A tryptophan on a loop near the N-terminus marked one side of the site on this target, a THUMP domain-containing protein from Candidatus Marsarchaeota. A helix and a strand edge made up most of the rest.

Target sequence: MTGPAWLKSDEDLECEEPKAYVVVCSKAGKENSAFTEALDVLILSEAKPVLLKRTKTGGVFVFSISKDAAGRARALFKRGCAAISNVLYGEKVFTNMHELEGVLKSERVSIRIREKGDAFKDLQERSGSKASVLEVFEECAFLCTQKWV

Starting 74-residue minibinder: MSKYPGGVYGVQLKSEADKLSDKDFKIIEKLVKKAVKKIKKEGLDGPNQRVLQDEKFVLYADVKKGEILVYLIL

Computed backbone of the complex, before any changes:
């Protein structure tokens, strides 16, 4: 759906910068505080965050960021977060089960199902590394390779 | 006046637009106009400051760059 011409989106802009993804999990009952806390960090980091996903409960959300800002963002998140329980960073997103075949061969990759959908309906949650996590949403899955918080 | 609700500011949506309704765009328009007035009234001048929030959207502004950023909360 196309919005009004005065309201531009990243799809309307040329973007030459490499992208990465940050998955943020809130502490229970602090979902809106965690959202603004994460946004404040990413904005201050000059990460050019774009909100890609937020669960219905509002407790898990995903931003794309400029990869060049990852070091600053990580440093700021590690200084302390009041409302955030987990921050994961990754550089890959997948849109179907076929693309995941190589990832799923590794038993070390944790799988977390945040939203169910047809694209990944056969996928089951499993425990593995805390720093290697596939975060699965209805139509896309983010492979996180670093745990920042 | 209402032709460019951001005034001198370019307005960018930093969430996916395909989930937004015409009602949502009208809400954003009203919030953008309020944000422009608040920046002027309070003399805000920092980069990417949180300016306004309602139950559905939060707005940040960078006065030097002339930008207003809109995020969907829900």
């Amino acid at each position: 759906m196309t919005g009004p011409a005065w309201l531009k989106s990243d799809e309307d802009l040329e973007c030459e910068e490499p992208k990465a993804y940050v998955v943020v999990c809130s502490k229970a009952g602090k979902e809106n505080s965690a959202f603004t806390e994460a946004l404040d960090v990413l904005i201050l980091s000059e990460a050019k965050p774009v909100l890609l996903k937020r669960t219905k409960t509002g407790g898990v959300f995903v931003f794309s960021i400029s990869k060049d800002a990852a070091g600053r963002a990580r440093a700021l998140f590690k200084r302390g977060c009041a409302a955030i329980s987990n921050v994961l960073y990754g550089e890959k997103v997948f849109t179907n089960m076929h693309e995941l075949e190589g990832v799923l061969k590794s038993e070390r990759v944790s799988i977390r199902i945040r939203e169910k959908g047809d694209a990944f309906k056969d996928l089951q949650e499993r425990s593995g590394s805390k720093a290697s996590v596939l975060e699965v949403f209805e139509e896309c899955a983010f492979l996180c390779t670093q745990k920042w918080v | 006046m209402s032709k460019y609700p951001g005034g001198v500011y370019g307005v960018q949506l930093k969430s996916e637009a395909d989930k937004l309704s015409d009602k949502d765009f009208k809400i954003i328009e009203k919030l953008v106009k309020k944000a422009v007035k608040k920046i002027k009234k309070e003399g805000l001048d920092g980069p990417n400051q949180r300016v306004l929030q309602d139950e559905k959207f939060v707005l940040y502004a960078d006065v030097k760059k002339g930008e207003i950023l809109v995020y969907l909360i829900l």

All structures and binding effects here were computed and would need experiments to confirm them.

At the start, binder P5, V11, I28 and E29 gathered around that tryptophan, target W6. Binder Y60 and Y71 lay against L39 and I43 of the target helix, while binder R50 formed a salt bridge with target D40. Each variant was compared with its parent, the best design up to then. Substitutions always refer to the binder.

L13P/E16T was expected to weaken binding. Binder L13, in the first strand, had packed on target L7 and shared a backbone hydrogen bond with K8, whereas loop residue E16 only grazed the target. The variant had no reliable pose. Proline lacks an amide hydrogen and may have disrupted the strand, but it was not tested alone.

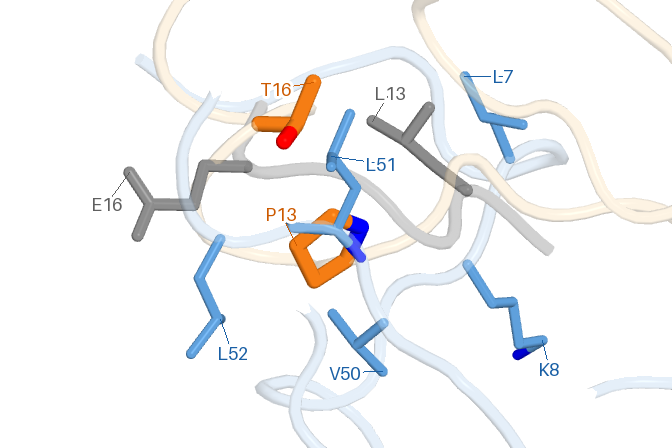
L13P/E16T laid onto the parent's pose near target L7, K8 and L51, with old side chains gray, new ones orange and target residues blue. In every panel, a dashed line is a polar contact in that particular model; the description keeps to bonds found in a majority of the models.

The S15Q/L20F variant was predicted to bind more tightly than the parent, and replaced it. Both positions were in a loop: Q15 rested on target L51 as serine had, and F20 made no lasting contact. Binder Y71 gained packing on target F35, and I73 on N32, perhaps outweighing losses that included the L13 backbone bond and binder K14's salt bridge to target D10.

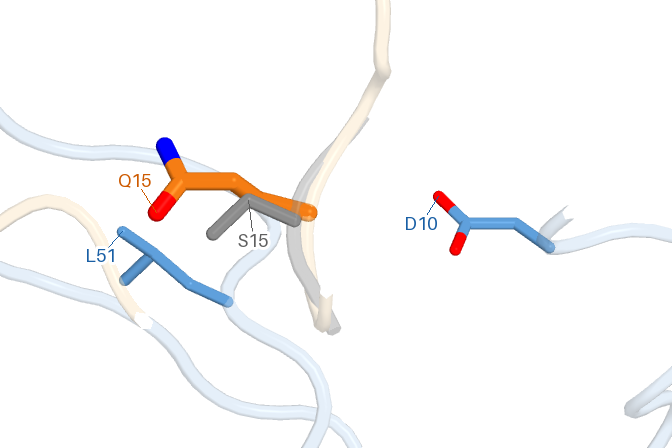
S15Q with target D10 and L51.

As a variant of that parent, E16D was a stronger binder in the model and was carried forward. The glutamate had no persistent contact, and the shorter aspartate just brushed target L51, too little to explain the gain.

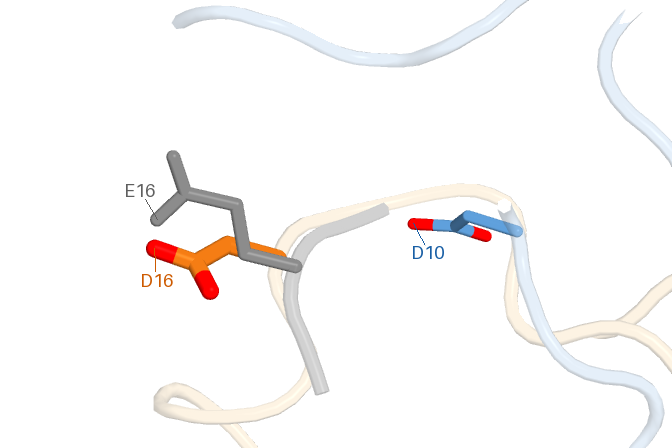
E16D with target D10.

N48H was expected to reduce affinity. Histidine at this loop position packed on target I43 as asparagine had. Elsewhere, a salt bridge between binder E67 and target K8 disappeared, a possible indirect cause.

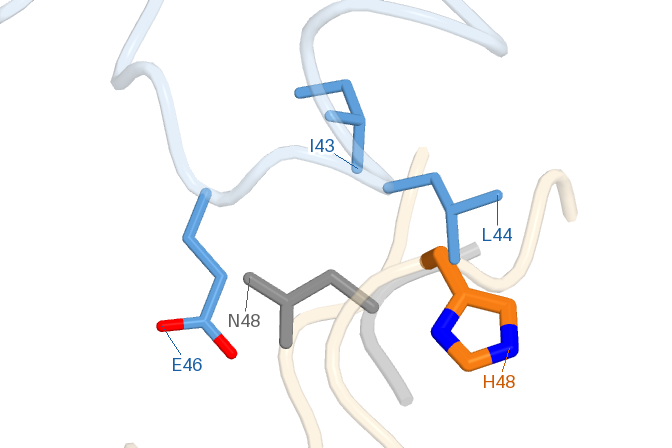
N48H with target I43, L44 and E46.

The P5V/I73M variant was predicted to bind less tightly than the parent. Both positions lay in loops, and V5 still packed on target W6. M73 kept the backbone hydrogen bond to target R54 and the contact with F35 but lost N32, while binder F25 came off target L7. The flexible methionine may have fitted the helix less snugly, though the loss of proline's rigidity could also have mattered.

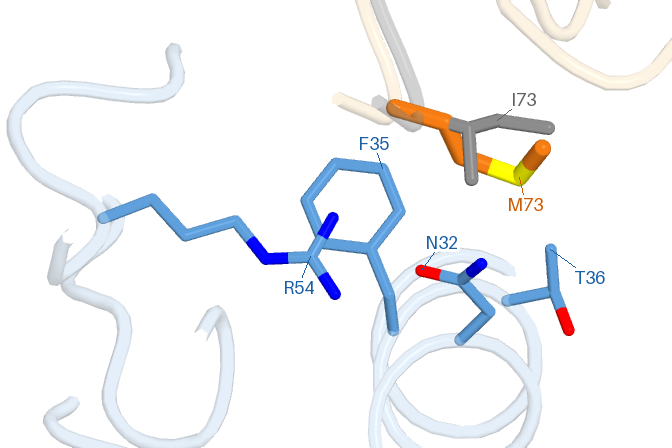
I73M with target N32, F35, T36 and R54.

D18N/L72K was modelled as a stronger binder and became the parent. Loop residue 18 gave up a faint contact with target T2, and K72, in the fourth strand, skimmed target F35 and R54 much as leucine had. The pair made the binder more positive, but the contacts offered no explanation.

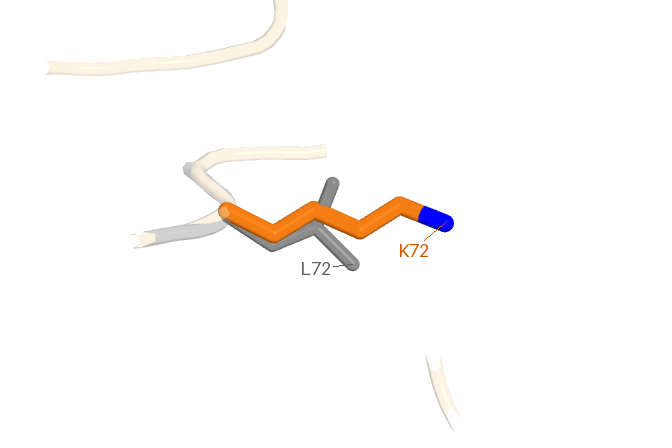
L72K, with no target residue close enough to draw.

K14M/L69K was expected to weaken binding severely. In its loop, M14 kept the backbone hydrogen bond to target L51 and added packing on the target's L13. In the fourth strand, K69 lost leucine's light touch on target I43. Binder I28 also left target W6, and V58 left T36, suggesting that the binder had shifted across the site.

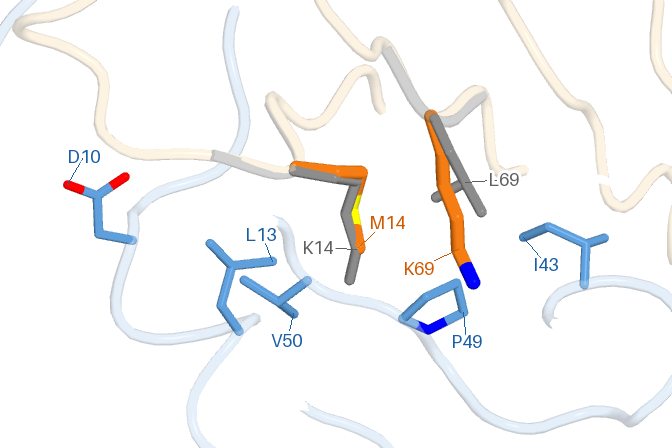
K14M/L69K with target D10, L13, I43, P49 and V50.

The G10K/K72A variant was predicted to hold the target less tightly than the parent. Both strand positions had been marginal: K10 lost glycine's slight contact with target K8, and A72 barely reached target F35 and L51. Binder L13 regained its backbone bond to K8, and N48 gained a hydrogen bond to the target I43 backbone, but the E67 salt bridge to K8 broke. Added positive charge near K8 may have been unwelcome.

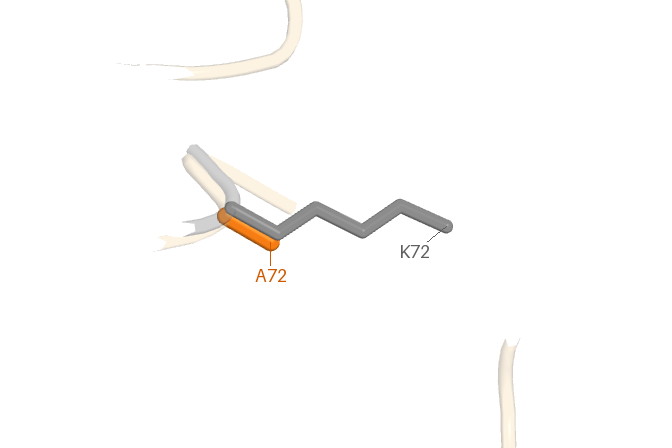
K72A, with no target residue near enough to show.

Q15L/L69Y was a far weaker binder by prediction. Q15 had packed on target L51 and L69 had grazed I43, but the variant could not be placed with confidence. Leucine would ordinarily suit a neighbor like L51, so the bulk of tyrosine at 69 was a plausible, unproven cause.

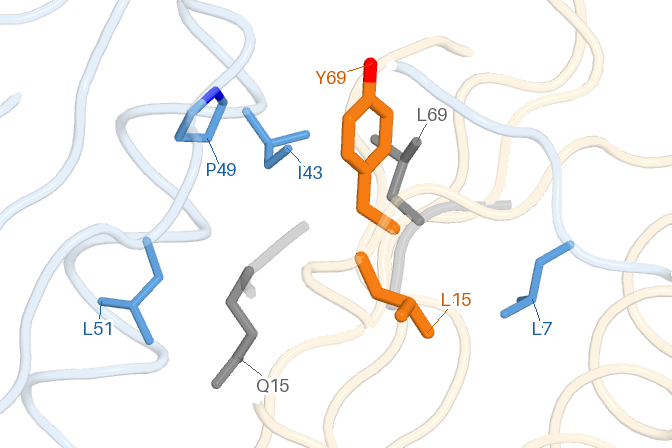
Q15L/L69Y overlaid on the parent's pose, with target L7, I43, P49 and L51.

K14Y/L69N was expected to cut affinity sharply. No dependable pose emerged, leaving the fate of K14's backbone bond to target L51 unknown. Charged, aromatic and small polar replacements of L69 had now all accompanied large losses, suggesting that the leucine supported the binder's sheet or its seating near target I43. Each, however, came with another substitution.

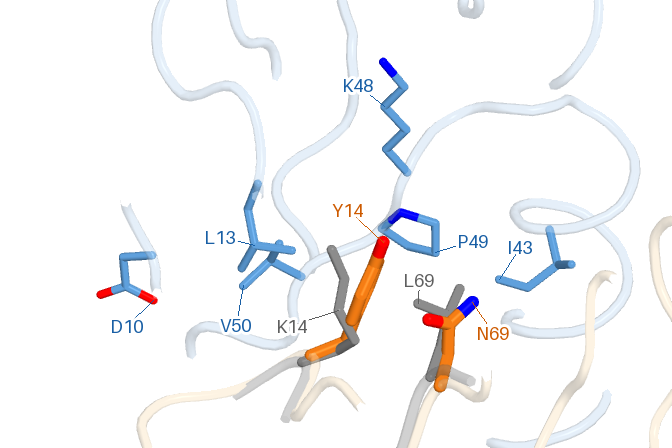
K14Y/L69N with target D10, L13, I43, K48 and P49.

The Y4N variant was predicted to bind about as well as the parent and was not kept. The loop tyrosine had packed on target W6, which asparagine hardly reached. Binder I28 also lost W6, while I73 gained target T36. The ring seemed dispensable, perhaps because other residues still covered the tryptophan.

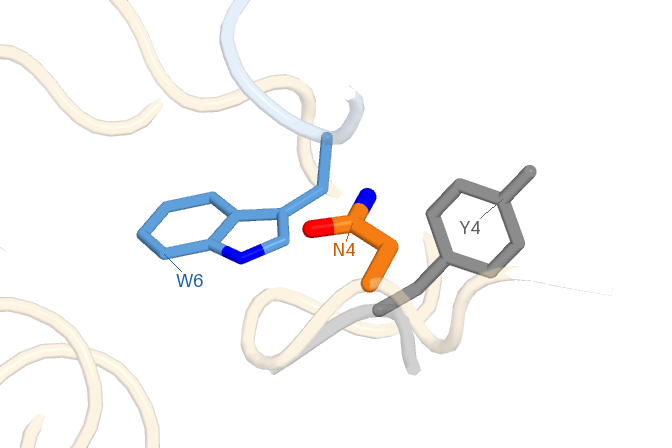
Y4N with target W6.

E55D was an equally effective binder in the model, and the parent stayed. Neither acid made a steady target contact from this loop, consistent with a position that tolerated shortening.

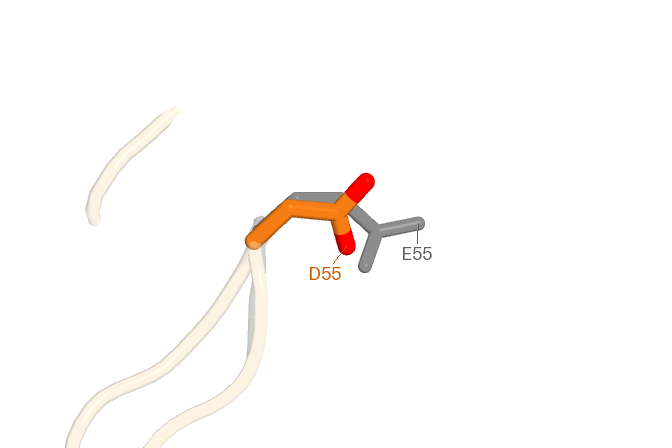
E55D, with no target residue within drawing range.

R50L was expected to weaken binding greatly. Arginine had reached from the second strand to pair with target D40, and leucine made no stable contact. The binder also lost I28 on target W6, V58 on T36 and the E67 salt bridge to K8. Since this was a lone substitution, it suggested that the R50–D40 pair helped position the whole binder.

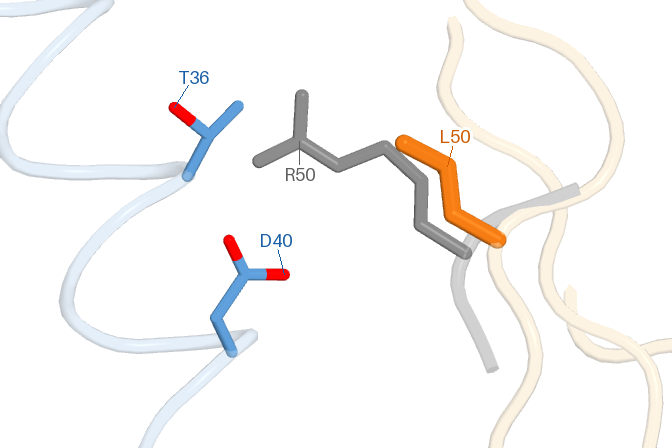
R50L with target T36 and D40.

The Q53A/Y71N variant was predicted to bind far less tightly than the parent. Q53, in the second strand, had only brushed target T36. Y71, in the fourth, had nestled among target F35, L39, P49 and F63 and hydrogen-bonded to the P49 backbone. No confident placement was found, probably because asparagine was too short and polar for that pocket, although Q53A may have contributed.

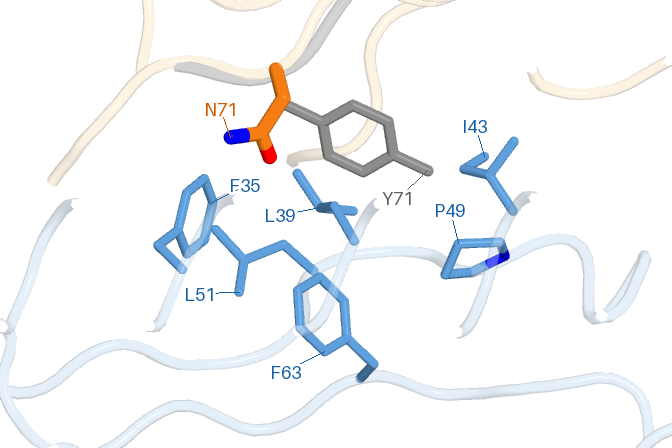
Y71N superposed on the parent's pose, with target F35, L39, I43, P49, L51 and F63.

Q49R/R50D was a much weaker binder in the calculations. R49 lost glutamine's glancing contact with target I43, and D50 could not pair with the like-charged target D40. As with R50L, binder I28 left target W6 and V58 left T36. An arginine one position earlier did not compensate, likely because adjacent strand residues point in opposite directions.

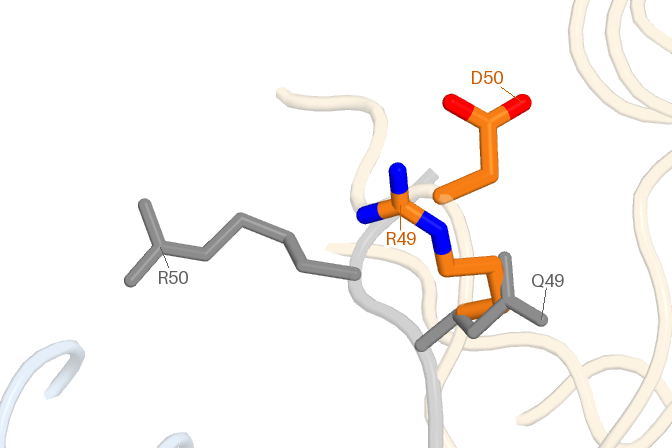
Q49R/R50D, with the old binder laid onto the new pose and no target residue close enough to draw.

N48H, retried on the parent that now carried D18N/L72K, was expected to leave binding essentially as it was and was not adopted. Histidine packed on target E46 as well as I43, while binder F25 lost target L7. Its earlier penalty did not recur, so that cost may have depended on context.

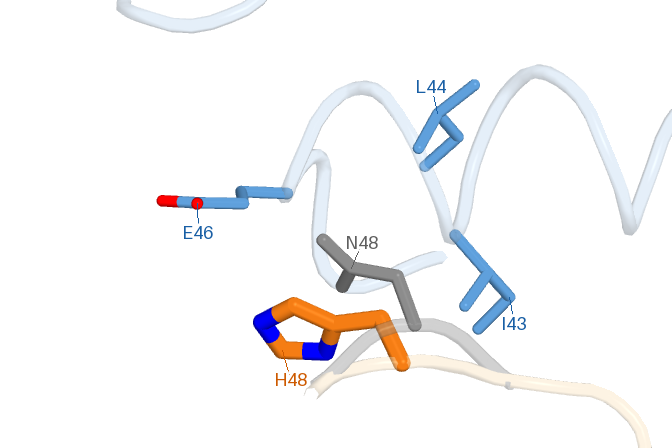
N48H with neighboring target residues I43, L44 and E46.

The N48A/K65R variant was predicted to bind more tightly than the parent and took its place. A48 barely met target I43, where asparagine had packed, and loop residue R65 stayed near the like-charged target K48, as lysine had. These contacts did not account for the gain, and neither substitution could be credited alone.

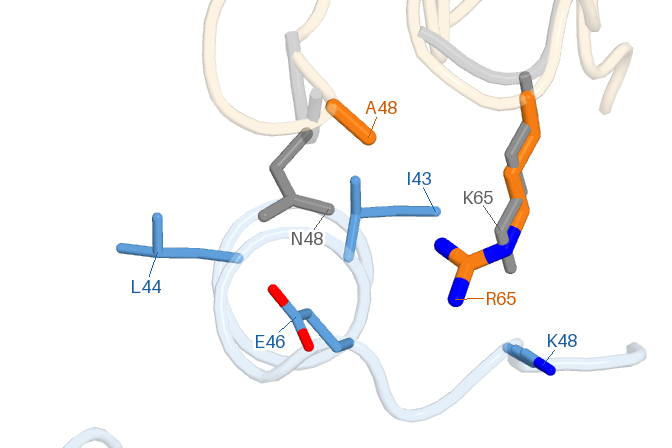
N48A/K65R with target I43, L44, E46 and K48.

That variant was the best overall, carrying S15Q, E16D, D18N, L20F, N48A, K65R and L72K. It had a confidently modelled interface and was predicted to bind far better than the starting design.

Final sequence: MSKYPGGVYGVQLKQDANKFSDKDFKIIEKLVKKAVKKIKKEGLDGPAQRVLQDEKFVLYADVKRGEILVYKIL

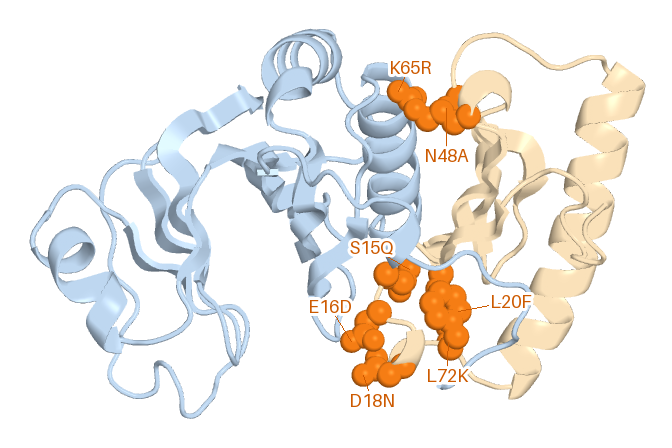
The final complex, with the target pale blue, the binder pale orange and side chains that differ from the start as orange spheres.

The predictions favored a binder that kept its central contacts while its periphery changed. The clearest need was a long, positive side chain at binder position 50, facing target D40, which binder Y60 also hydrogen-bonded while covering L39 and I43. Position 71 appeared to need a large aromatic residue that could fill the target's F35, L39, P49 and F63 pocket and bond to the P49 backbone. Around target W6 and L7, the best design kept nonpolar packing from binder P5, V11 and L13, with E67 supplying an acid for target K8. Backbone hydrogen bonds joined binder V11, K14 and I73 to target K8, L51 and R54, respectively.

The predictions argued most directly against leucine or an acid at binder position 50. On the less certain evidence of paired substitutions, they also disfavored proline at 13, methionine at 73, a small polar residue at 71 and replacing L69. Binder positions 4 and 55 tolerated the changes tried, and the predicted gains came from the edges of the interface, often without a contact to explain them.